Client: What is the target, and where does the antibody sit on it?

Consultant: It is a Nitrospinaceae protein containing the N-terminal domain of RecO, a DNA replication and recombination mediator. The site combines strands with exposed loops, offering charged, polar and hydrophobic side chains. Both the structures and the binding changes here are computed predictions, not measurements.

Client: These are the starting sequences, numbered sequentially along each chain.

Target: MALYKTRAIVLKSINLSESDRLVTFLTENSGKIKCVAKGARKVKNQFWGSLEPMSQVNLIYFGKENQNLYRLNQADIIDSSQLSAKILKKFIKEYIFWS

Antibody Fv: VH: QVQLTESGPGLVAPSQSLSITCTVSGFSLSMRYVHWVRQPPGKGLEWLVVIDGADDRAYNSALKSRLSISKDNSKSQVFLKMNSLQTDDTAMYYCARSYVMDYWGQGTTLTVSS VL: DIELTQSPATLSVTPGDSVSLSCRASQSVDNKLHWYQQKSHESPRLLIKYATMLQSGIPSRFSGSGSGTDFTLSINSVETEDFGMYFCQQTDSNDDTFGGGTKLEIK

A model of the two together, with the target as the first chain:
Amino acid sequence: MALYKTRAIVLKSINLSESDRLVTFLTENSGKIKCVAKGARKVKNQFWGSLEPMSQVNLIYFGKENQNLYRLNQADIIDSSQLSAKILKKFIKEYIFWS
Amino acid sequence: QVQLTESGPGLVAPSQSLSITCTVSGFSLSMRYVHWVRQPPGKGLEWLVVIDGADDRAYNSALKSRLSISKDNSKSQVFLKMNSLQTDDTAMYYCARSYVMDYWGQGTTLTVSS
Amino acid sequence: DIELTQSPATLSVTPGDSVSLSCRASQSVDNKLHWYQQKSHESPRLLIKYATMLQSGIPSRFSGSGSGTDFTLSINSVETEDFGMYFCQQTDSNDDTFGGGTKLEIK
């Protein structure tokens, strides 16, 4: 198990259970990843507001390299100026597709 | 373009219930938070309630017993109900999109009077 | 819950002046403090999110600063379109709250 840190954009957030969400991120360095956000269905939880689709975040997550599903540790809102042009171009393509 | 439009009854007698609708376009309700916020005449803003894309809800704790929120994703509509109206519930009622309210409707006026 | 105190209540200025509006929270809200403008007969408009982040489409003469309990909205070289009401909002607690507002008016 390792801790990973990256900048990312939230693509999708869906219910996983009564209390948890499954969140898909577009990361700067690792493509798309999926995380379990434990307790993220409780309003005003530690991730409240940062997991809305299109949110730009500093992401911290746990798992093994190339795991199908990670555990979300932290997602903090950042300014879009902190993201690389490459991830922004990828996001625009994904955003148009999801709109 | 993102648009939100509120519609409601305008005038309601005390002790009755408010039902107002926010109709949205330019985004999916399954992807975005929607809030209700009110503003009494000449006064500031009061947050009422939010529903997120996954149907999780939070309420102003002082008003929670009187509020309910629901939505119909296929109709792009969010519904607010408020029970036991009093004259101090007279206000402009707004819906607004996203966790930080980046788009607002034009508002609908509610007057609570005998 | 968390009270936001905005000062001054009214600020009278001449176009071209630079101004600062204050919002103080009764307890720390970290960076979850947002600024809105409301002109007469209009809905609020988001200016600054998360204390410092300029919303897309907002002129760069607007800026925000602060964290914790003390926050400032600054307008460099006020323009005639900037007159109106300014509200702060916190989203850290279970109950979102707004400040009472500052009126920016022409001197």
């Amino acid at each position: 198990m390792a801790l990973y840190k990256t900048r990312a954009i939230v693509l999708k957030s869906i219910n996983l259970s009564e209390s948890d969400r499954l969140v898909t991120f577009l990361t700067e360095n690792s493509g798309k990843i999926k995380c379990v956000a434990k307790g993220a269905r409780k309003v005003k939880n530690q991730f409240w507001g940062s997991l809305e689709p299109m949110s730009q975040v500093n992401l911290i997550y746990f798992g093994k390299e190339n795991q199908n599903l990670y555990r979300l540790n932290q997602a903090d809102i950042i300014d879009s100026s902190q993201l690389s042009a490459k991830i922004l171009k990828k996001f625009i393509k994904e955003y148009i597709f999801w709109s | 373009q993102v648009q939100l439009t509120e519609s409601g009854p305008g005038l309601v007698a005390p002790s009755q219930s408010l039902s107002i609708t926010c109709t949205v376009s330019g985004f999916s309700l399954s992807m975005r938070y929607v809030h209700w916020v009110r503003q009494p005449p000449g006064k500031g803003l009061e947050w009422l309630v939010v529903i997120d894309g996954a149907d999780d809800r939070a309420y102003n704790s002082a008003l929670k017993s009187r509020l309910s929120i629901s939505k119909d994703n296929s109709k792009s509509q969010v519904f607010l109900k408020m029970n036991s109206l009093q004259t101090d519930d007279t206000a402009m009622y707004y819906c607004a999109r996203s966790y930080v309210m980046d788009y607002w409707g034009q508002g609908t006026t509610l007057t609570v009077s005998s | 819950d968390i009270e936001l105190t905005q000062s001054p209540a009214t600020l009278s200025v001449t176009p071209g002046d630079s101004v600062s509006l204050s919002c103080r929270a009764s307890q720390s809200v970290d960076n979850k403090l947002h600024w809105y403008q409301q002109k007469s007969h209009e809905s609020p408009r988001l200016l600054i999110k998360y204390a410092t982040m300029l919303q897309s489409g907002i002129p760069s003469r607007f800026s925000g600063s602060g964290s914790g309990t003390d926050f400032t909205l600054s307008i460099n070289s006020v323009e005639t379109e900037d007159f109106g009401m300014y509200f702060c909002q916190q989203t850290d607690s279970n109950d979102d709250t707004f400040g009472g507002g500052t009126k920016l008016e022409i001197k």

Explain whether VH p.Met31Glu + p.Arg32His gains or loses affinity compared with this starting design, our first incumbent.

Consultant: It loses predicted affinity. In CDR-H1, Met31 rests against target Pro53 and Arg32 against target Glu52; the variant cannot be placed reliably. Swapping a hydrophobic residue for an acid and removing a positive charge may both be unhelpful near Glu52, but their effects cannot be separated.

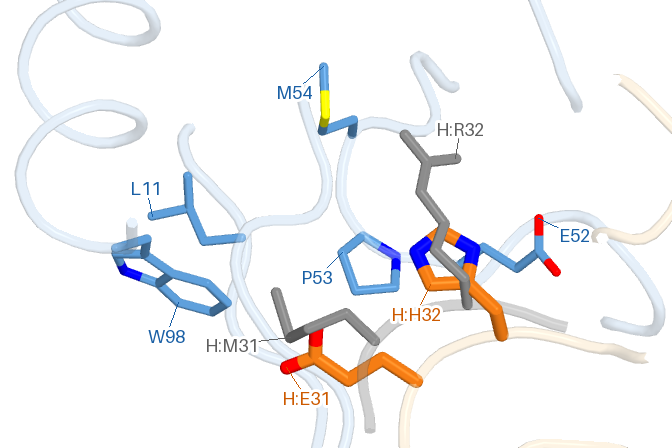
VH p.Met31Glu + p.Arg32His near target Glu52 and Pro53, with old side chains gray, new ones orange and target residues blue. These views use one predicted model apiece and draw its polar contacts as dashes; some don't hold up in repeat predictions, and the text doesn't count them.

Client: Is binding better after VH p.Ala54Leu, or not?

Consultant: Much better, the model predicts. Ala54, in CDR-H2, offers a backbone hydrogen bond to target Asn15. Leucine instead lies across target Ser13, Ile14, Asn15 and Arg21, and VH Ala58 gains contact with target Trp48. The longer hydrophobic side chain probably covers strand surface that a methyl group cannot reach. This becomes the incumbent.

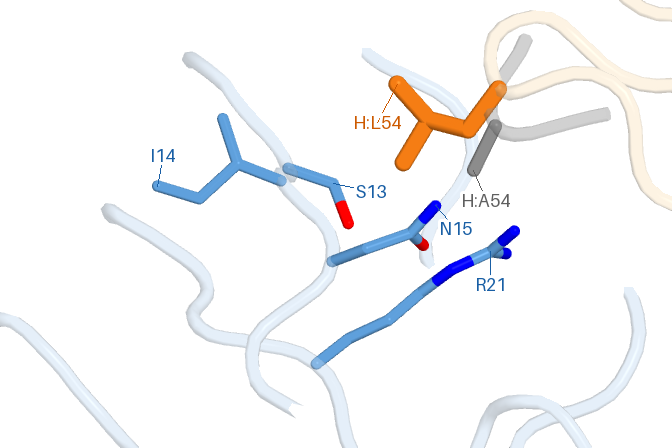
VH p.Ala54Leu with target Ser13, Ile14, Asn15 and Arg21.

Client: Does VL p.Asn94Pro make it a better binder?

Consultant: No, it is predicted to be about the same. Asn94 in CDR-L3 touches target Lys44; proline keeps that contact and adds target Val43. Its nonpolar ring suits a valine neighbor, but brings no evident benefit, so the incumbent stays.

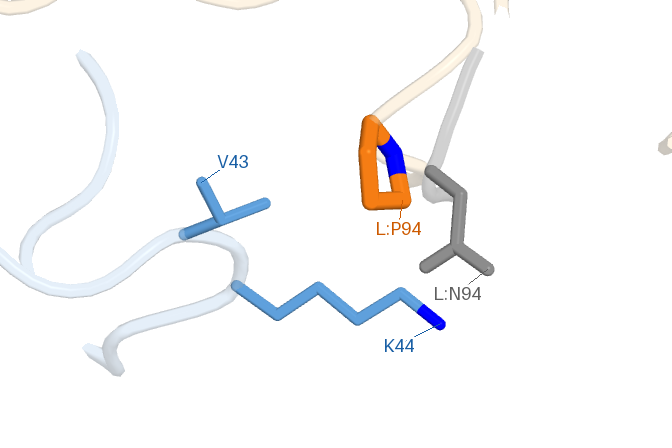
VL p.Asn94Pro with target Val43 and Lys44.

Client: Is VH p.Leu54Phe bad news for binding?

Consultant: Yes, very bad news in the prediction. Leucine fits against the target's strands, whereas the phenylalanine variant has no dependable docked arrangement. A broad, rigid ring may be the wrong shape for that space, although without reliable contacts this is only an inference. Leu54 stays.

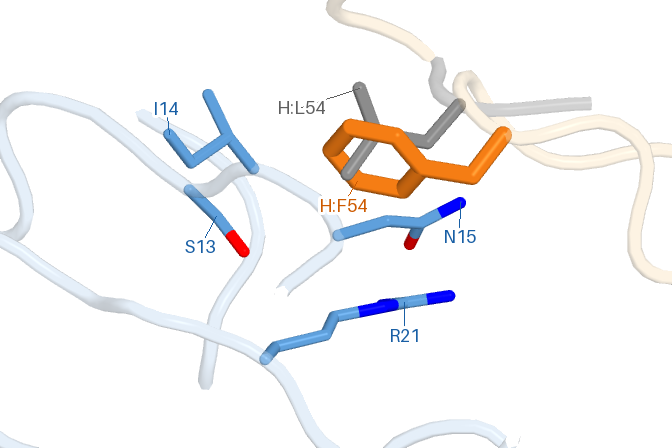
VH p.Leu54Phe with target Ser13, Ile14, Asn15 and Arg21.

Client: Does VH p.Leu54Ile + p.Tyr99Phe represent an improvement?

Consultant: No; predicted binding is neither better nor worse. Isoleucine keeps target Ile14, Asn15 and Arg21, trading Ser13 for Arg41. In CDR-H3, Phe99 reproduces tyrosine's contacts with target Trp48 and Gly49 and its backbone hydrogen bond to Glu52. VL Asn94 shifts from target Lys44 to Val43. Together these conservative mutations are tolerated, suggesting that the tyrosine hydroxyl is dispensable here. Neither is kept.

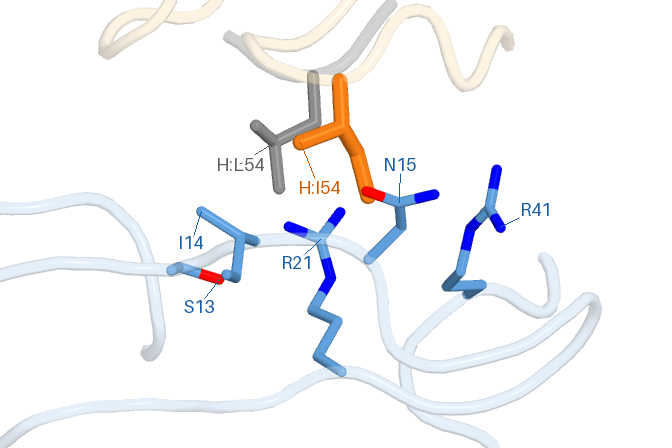
VH p.Leu54Ile with target Ser13, Ile14, Asn15, Arg21 and Arg41.

Client: Explain whether VH p.Leu54Tyr gains or loses affinity against the incumbent.

Consultant: It loses a great deal of predicted affinity. Tyrosine still reaches target Ser13 and Arg21, but gives up leucine's contacts with Ile14 and Asn15. Taken with phenylalanine, this suggests that the patch accommodates a branched aliphatic side chain better than an aromatic ring. The incumbent stands.

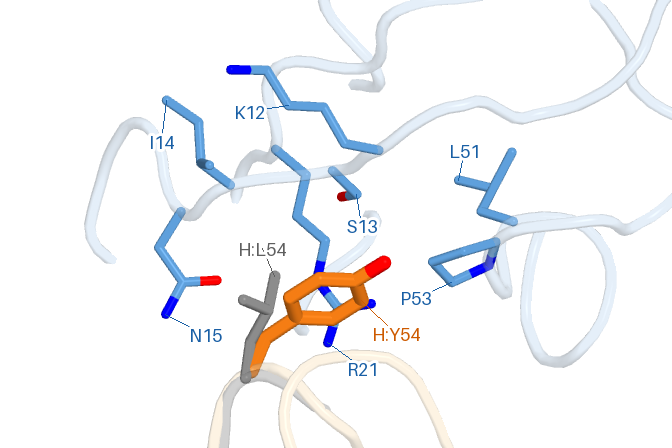
VH p.Leu54Tyr with target Ser13, Ile14, Asn15 and Arg21.

Client: Is binding better after VH p.Tyr33Lys + p.Leu54Tyr?

Consultant: No, it is computed to be much worse. In the incumbent, Tyr33 of CDR-H1 hydrogen-bonds to the backbone of target Gly49, lies against Glu52 and bonds to it through its own backbone. The variant yields no trustworthy structure to compare. Lysine might seem a natural partner for Glu52, but Tyr54 is already damaging alone, so we cannot judge the lysine separately. Both are dropped.

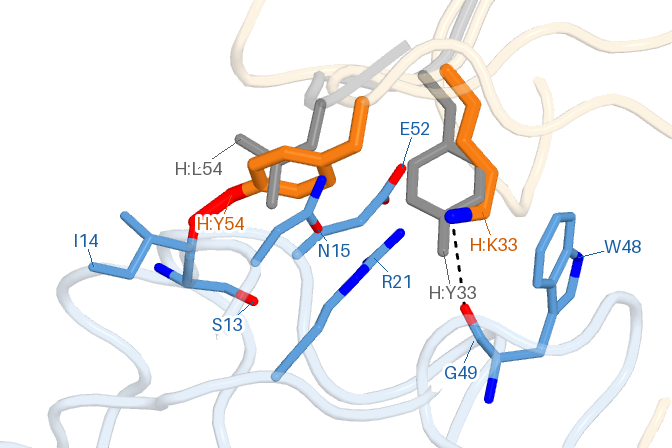
VH p.Tyr33Lys + p.Leu54Tyr with target Asn15, Arg21, Trp48, Gly49 and Glu52.

Client: Does VH p.Tyr99Leu make it a better binder?

Consultant: No, a far worse one by prediction. Tyr99 sits against target Trp48 and Gly49 and bonds through its backbone to Glu52; with leucine, the complex is too uncertain to read. The contacts do not explain the loss, but hydrophobicity alone seems insufficient at this CDR-H3 position. Tyr99 remains.

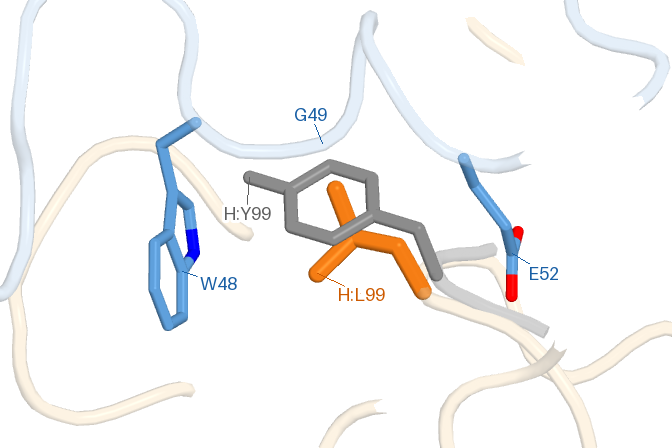
VH p.Tyr99Leu with target Trp48, Gly49 and Glu52.

Client: Is VL p.Asn94Pro + p.Asp96Phe bad news for binding?

Consultant: No, the prediction is good news. Asp96 in CDR-L3 forms a salt bridge with target Lys44 in the starting design, but has no stable partner in the incumbent. Phenylalanine meets target Trp48, while position 94 moves from Lys44 to Val43 and Trp48. VH Val50 also reaches Trp48, and VH Tyr99 gains a hydrogen bond to that residue's backbone.

Replacing an idle charge with a ring plausibly helps bury the tryptophan. Since Pro94 alone changes little, Phe96 is the likelier source of the gain, though it may need the proline. Both enter the incumbent.

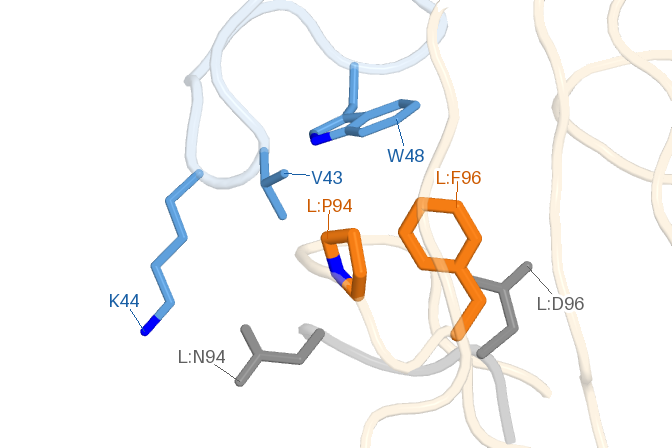
VL p.Asn94Pro + p.Asp96Phe with target Val43, Lys44 and Trp48.

Client: Does VH p.Asp52Asn + p.Leu54Arg represent an improvement?

Consultant: No, a large predicted regression. Asp52 in CDR-H2 forms a salt bridge with target Arg21, which neutral asparagine only grazes. Arg54 keeps target Ile14 and Asn15 but loses Ser13 and Arg21, and VH Tyr33 loses its bond to target Gly49. Removing a negative charge and adding a positive one beside an arginine is probably unfavorable, although the blame cannot be divided. Neither is kept.

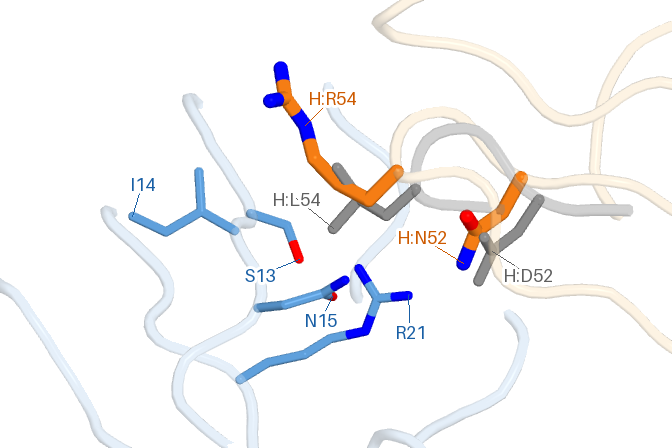
VH p.Asp52Asn + p.Leu54Arg with target Ser13, Ile14, Asn15 and Arg21.

Client: Explain whether VH p.Tyr33Phe + VL p.Tyr50Arg gains or loses affinity.

Consultant: It loses affinity in the model. Phe33 preserves the contacts with target Trp48 and Glu52 but lacks the hydroxyl to bond with the Gly49 backbone. In CDR-L2, Arg50 touches target Ile77 as tyrosine does, though it brings a charge to a hydrophobic neighbor. VH Arg32 gains a hydrogen bond to the backbone of target Pro53, while VH Val50 and Ala58 lose Trp48. Either mutation could be responsible, and both tyrosines stay.

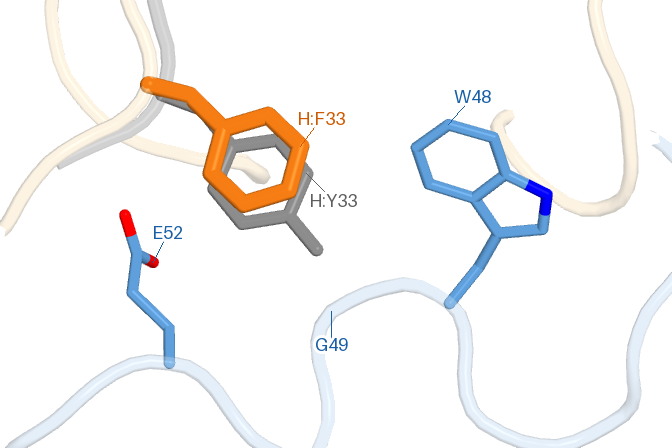
VH p.Tyr33Phe with target Trp48, Gly49 and Glu52.

Client: Is binding better after VH p.Tyr99Thr, or not?

Consultant: Not better; essentially unchanged, as predicted by the model. Threonine retains target Gly49 but gives up tyrosine's interactions with Trp48 and Glu52, and VH Tyr33 loses its bond to Gly49. In return, VH Ser98 hydrogen-bonds to target Glu52 and VH Met31 reaches target Met54. These changes may cancel out, so a ring appears optional at 99. The incumbent holds.

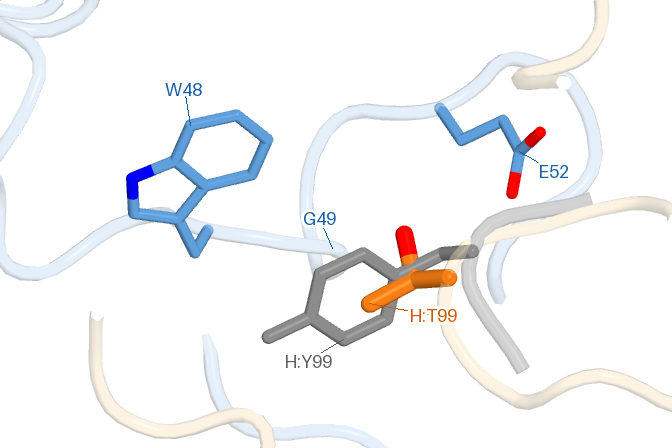
VH p.Tyr99Thr with target Trp48, Gly49 and Glu52.

Client: Does VH p.Tyr99Ser make it a better binder?

Consultant: Yes, it is predicted to. Serine keeps the contacts with target Trp48 and Gly49 and the backbone bond to Glu52. It trades tyrosine's hydrogen bond to the Trp48 backbone for bonds to the Gly49 backbone and to Glu52. VH Ser98 also bonds to Glu52, VH Tyr33 settles against Gly49, and VH His35 meets Trp48, although VH Ala58 and VL Pro94 lose it.

A small hydroxyl side chain probably lets the loop nestle in and make polar contacts. Threonine's extra methyl may hinder that fit, while leucine offers neither a hydroxyl nor a flat ring, though it is assessed on an earlier incumbent. Ser99 is carried forward.

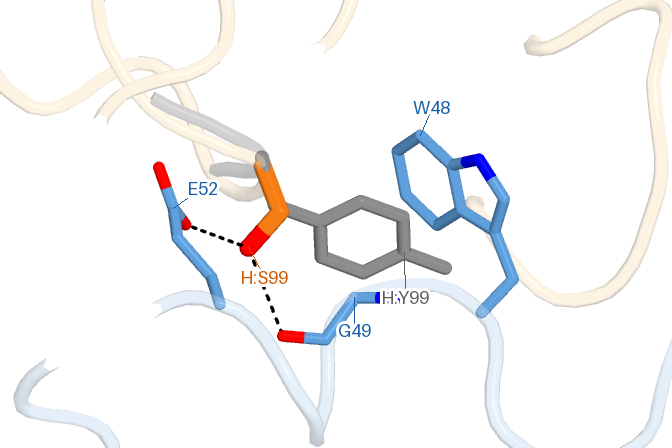
VH p.Tyr99Ser with target Trp48, Gly49 and Glu52.

Client: Is VH p.Asp52Glu + VL p.Thr91Ser bad news for binding?

Consultant: No, neither good nor bad in the prediction. The longer acid preserves the salt bridge to target Arg21 and adds a hydrogen bond to Trp48. In CDR-L3, Ser91 touches Trp48 as threonine does, and VH Arg32 gains contact with target Glu52. Keeping the charge may matter more than its exact reach. The incumbent is unchanged.

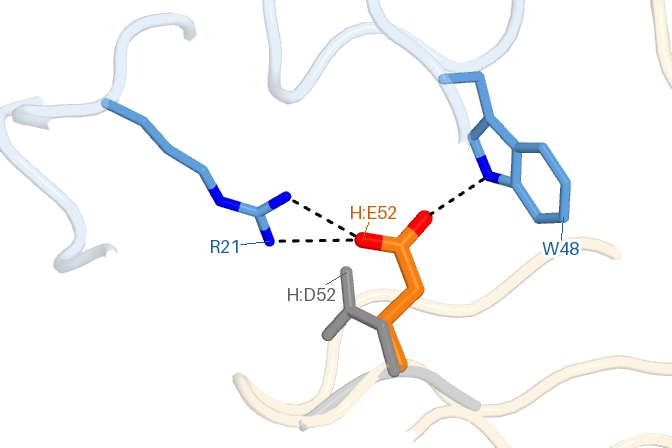
VH p.Asp52Glu with target Arg21 and Trp48.

Client: Does VL p.Thr91Ser + p.Asp92Asn represent an improvement?

Consultant: No; computed binding stays about level. Ser91 again maintains contact with target Trp48. Asp92 only brushes target Lys44, and asparagine finds no lasting partner, so that charge seems to contribute little. Neither mutation is adopted.

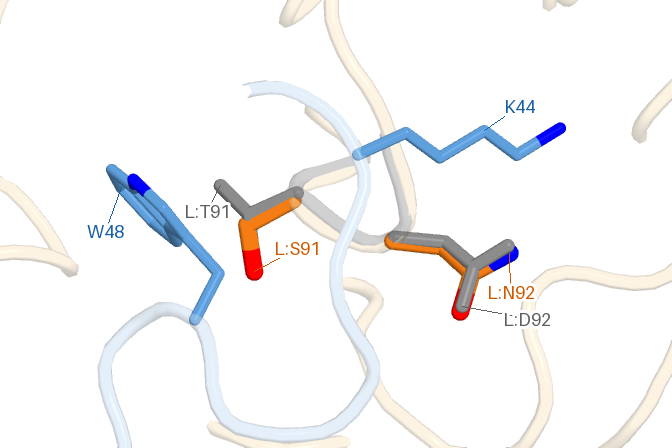
VL p.Thr91Ser + p.Asp92Asn with target Lys44 and Trp48.

Client: Explain whether VH p.Ser99Tyr + VL p.Phe96Ala gains or loses affinity.

Consultant: It loses predicted affinity. Tyr99 still meets target Trp48 and Gly49 and keeps the backbone bond to Glu52, but serine's additional hydrogen bonds disappear. So do the contacts of VH Tyr33 with Gly49, His35 with Trp48 and Ser98 with Glu52. Ala96 falls short of Trp48, while VL Pro94 picks up target Lys44. Undoing the serine gain probably costs something, and losing the phenylalanine ring may add to it. The incumbent stays.

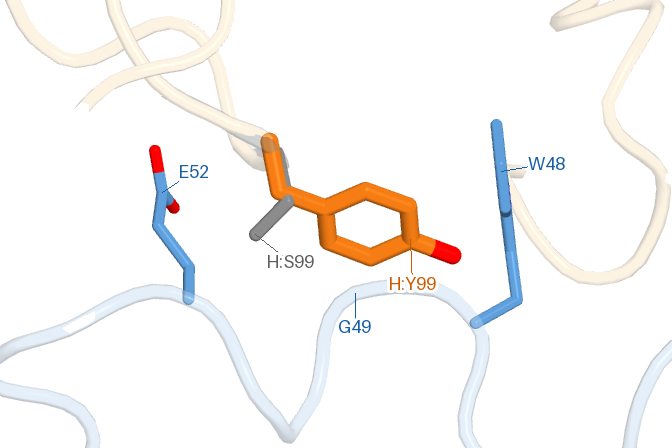
VH p.Ser99Tyr with target Trp48, Gly49 and Glu52.

Client: Which design is best overall?

Consultant: The one carrying VH p.Ala54Leu + p.Tyr99Ser and VL p.Asn94Pro + p.Asp96Phe. It is predicted to bind far better than the start, with a confidently modelled interface.

Final sequence: VH: QVQLTESGPGLVAPSQSLSITCTVSGFSLSMRYVHWVRQPPGKGLEWLVVIDGLDDRAYNSALKSRLSISKDNSKSQVFLKMNSLQTDDTAMYYCARSSVMDYWGQGTTLTVSS VL: DIELTQSPATLSVTPGDSVSLSCRASQSVDNKLHWYQQKSHESPRLLIKYATMLQSGIPSRFSGSGSGTDFTLSINSVETEDFGMYFCQQTDSPDFTFGGGTKLEIK

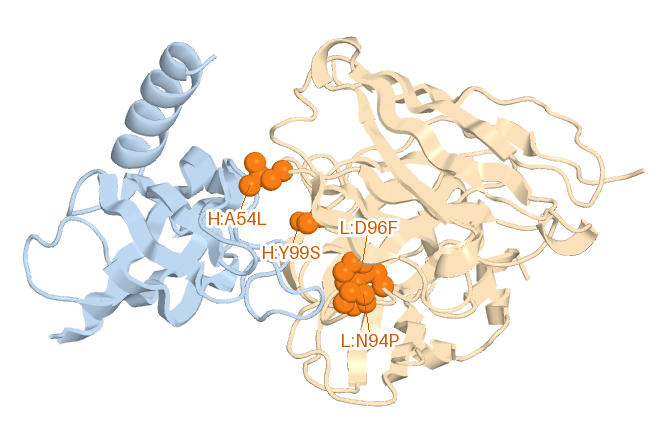
The whole final complex, with the target pale blue, the binder pale orange and side chains that differ from the start as orange spheres.

Client: What does this target want from a binder?

Consultant: On the target's strands around Ile14 and Asn15, the predictions favor a branched aliphatic side chain at VH 54, leucine or perhaps isoleucine. They favor acids alongside it: aspartate or glutamate at VH 52 for target Arg21, with VH Asp56 pairing with Arg21 and Arg41.

They also favor enclosing target Trp48 with VL Phe96 and Thr91 and VH Tyr33, His35 and Val50, while a small, polar serine at VH 99 hydrogen-bonds to target Gly49 and Glu52. At the edges, the best design keeps largely nonpolar contacts: VH Met31 on target Pro53, VL Pro94 on Val43, and VL Tyr50 and Met53 on Ile77.

They argue against aromatic rings at VH 54 and leucine at VH 99. Less certainly, because the mutations come in pairs, they disfavor making CDR-H2 more positive near target Arg21, making CDR-H1 more negative near target Glu52, and replacing the tyrosines at VH 33 and VL 50.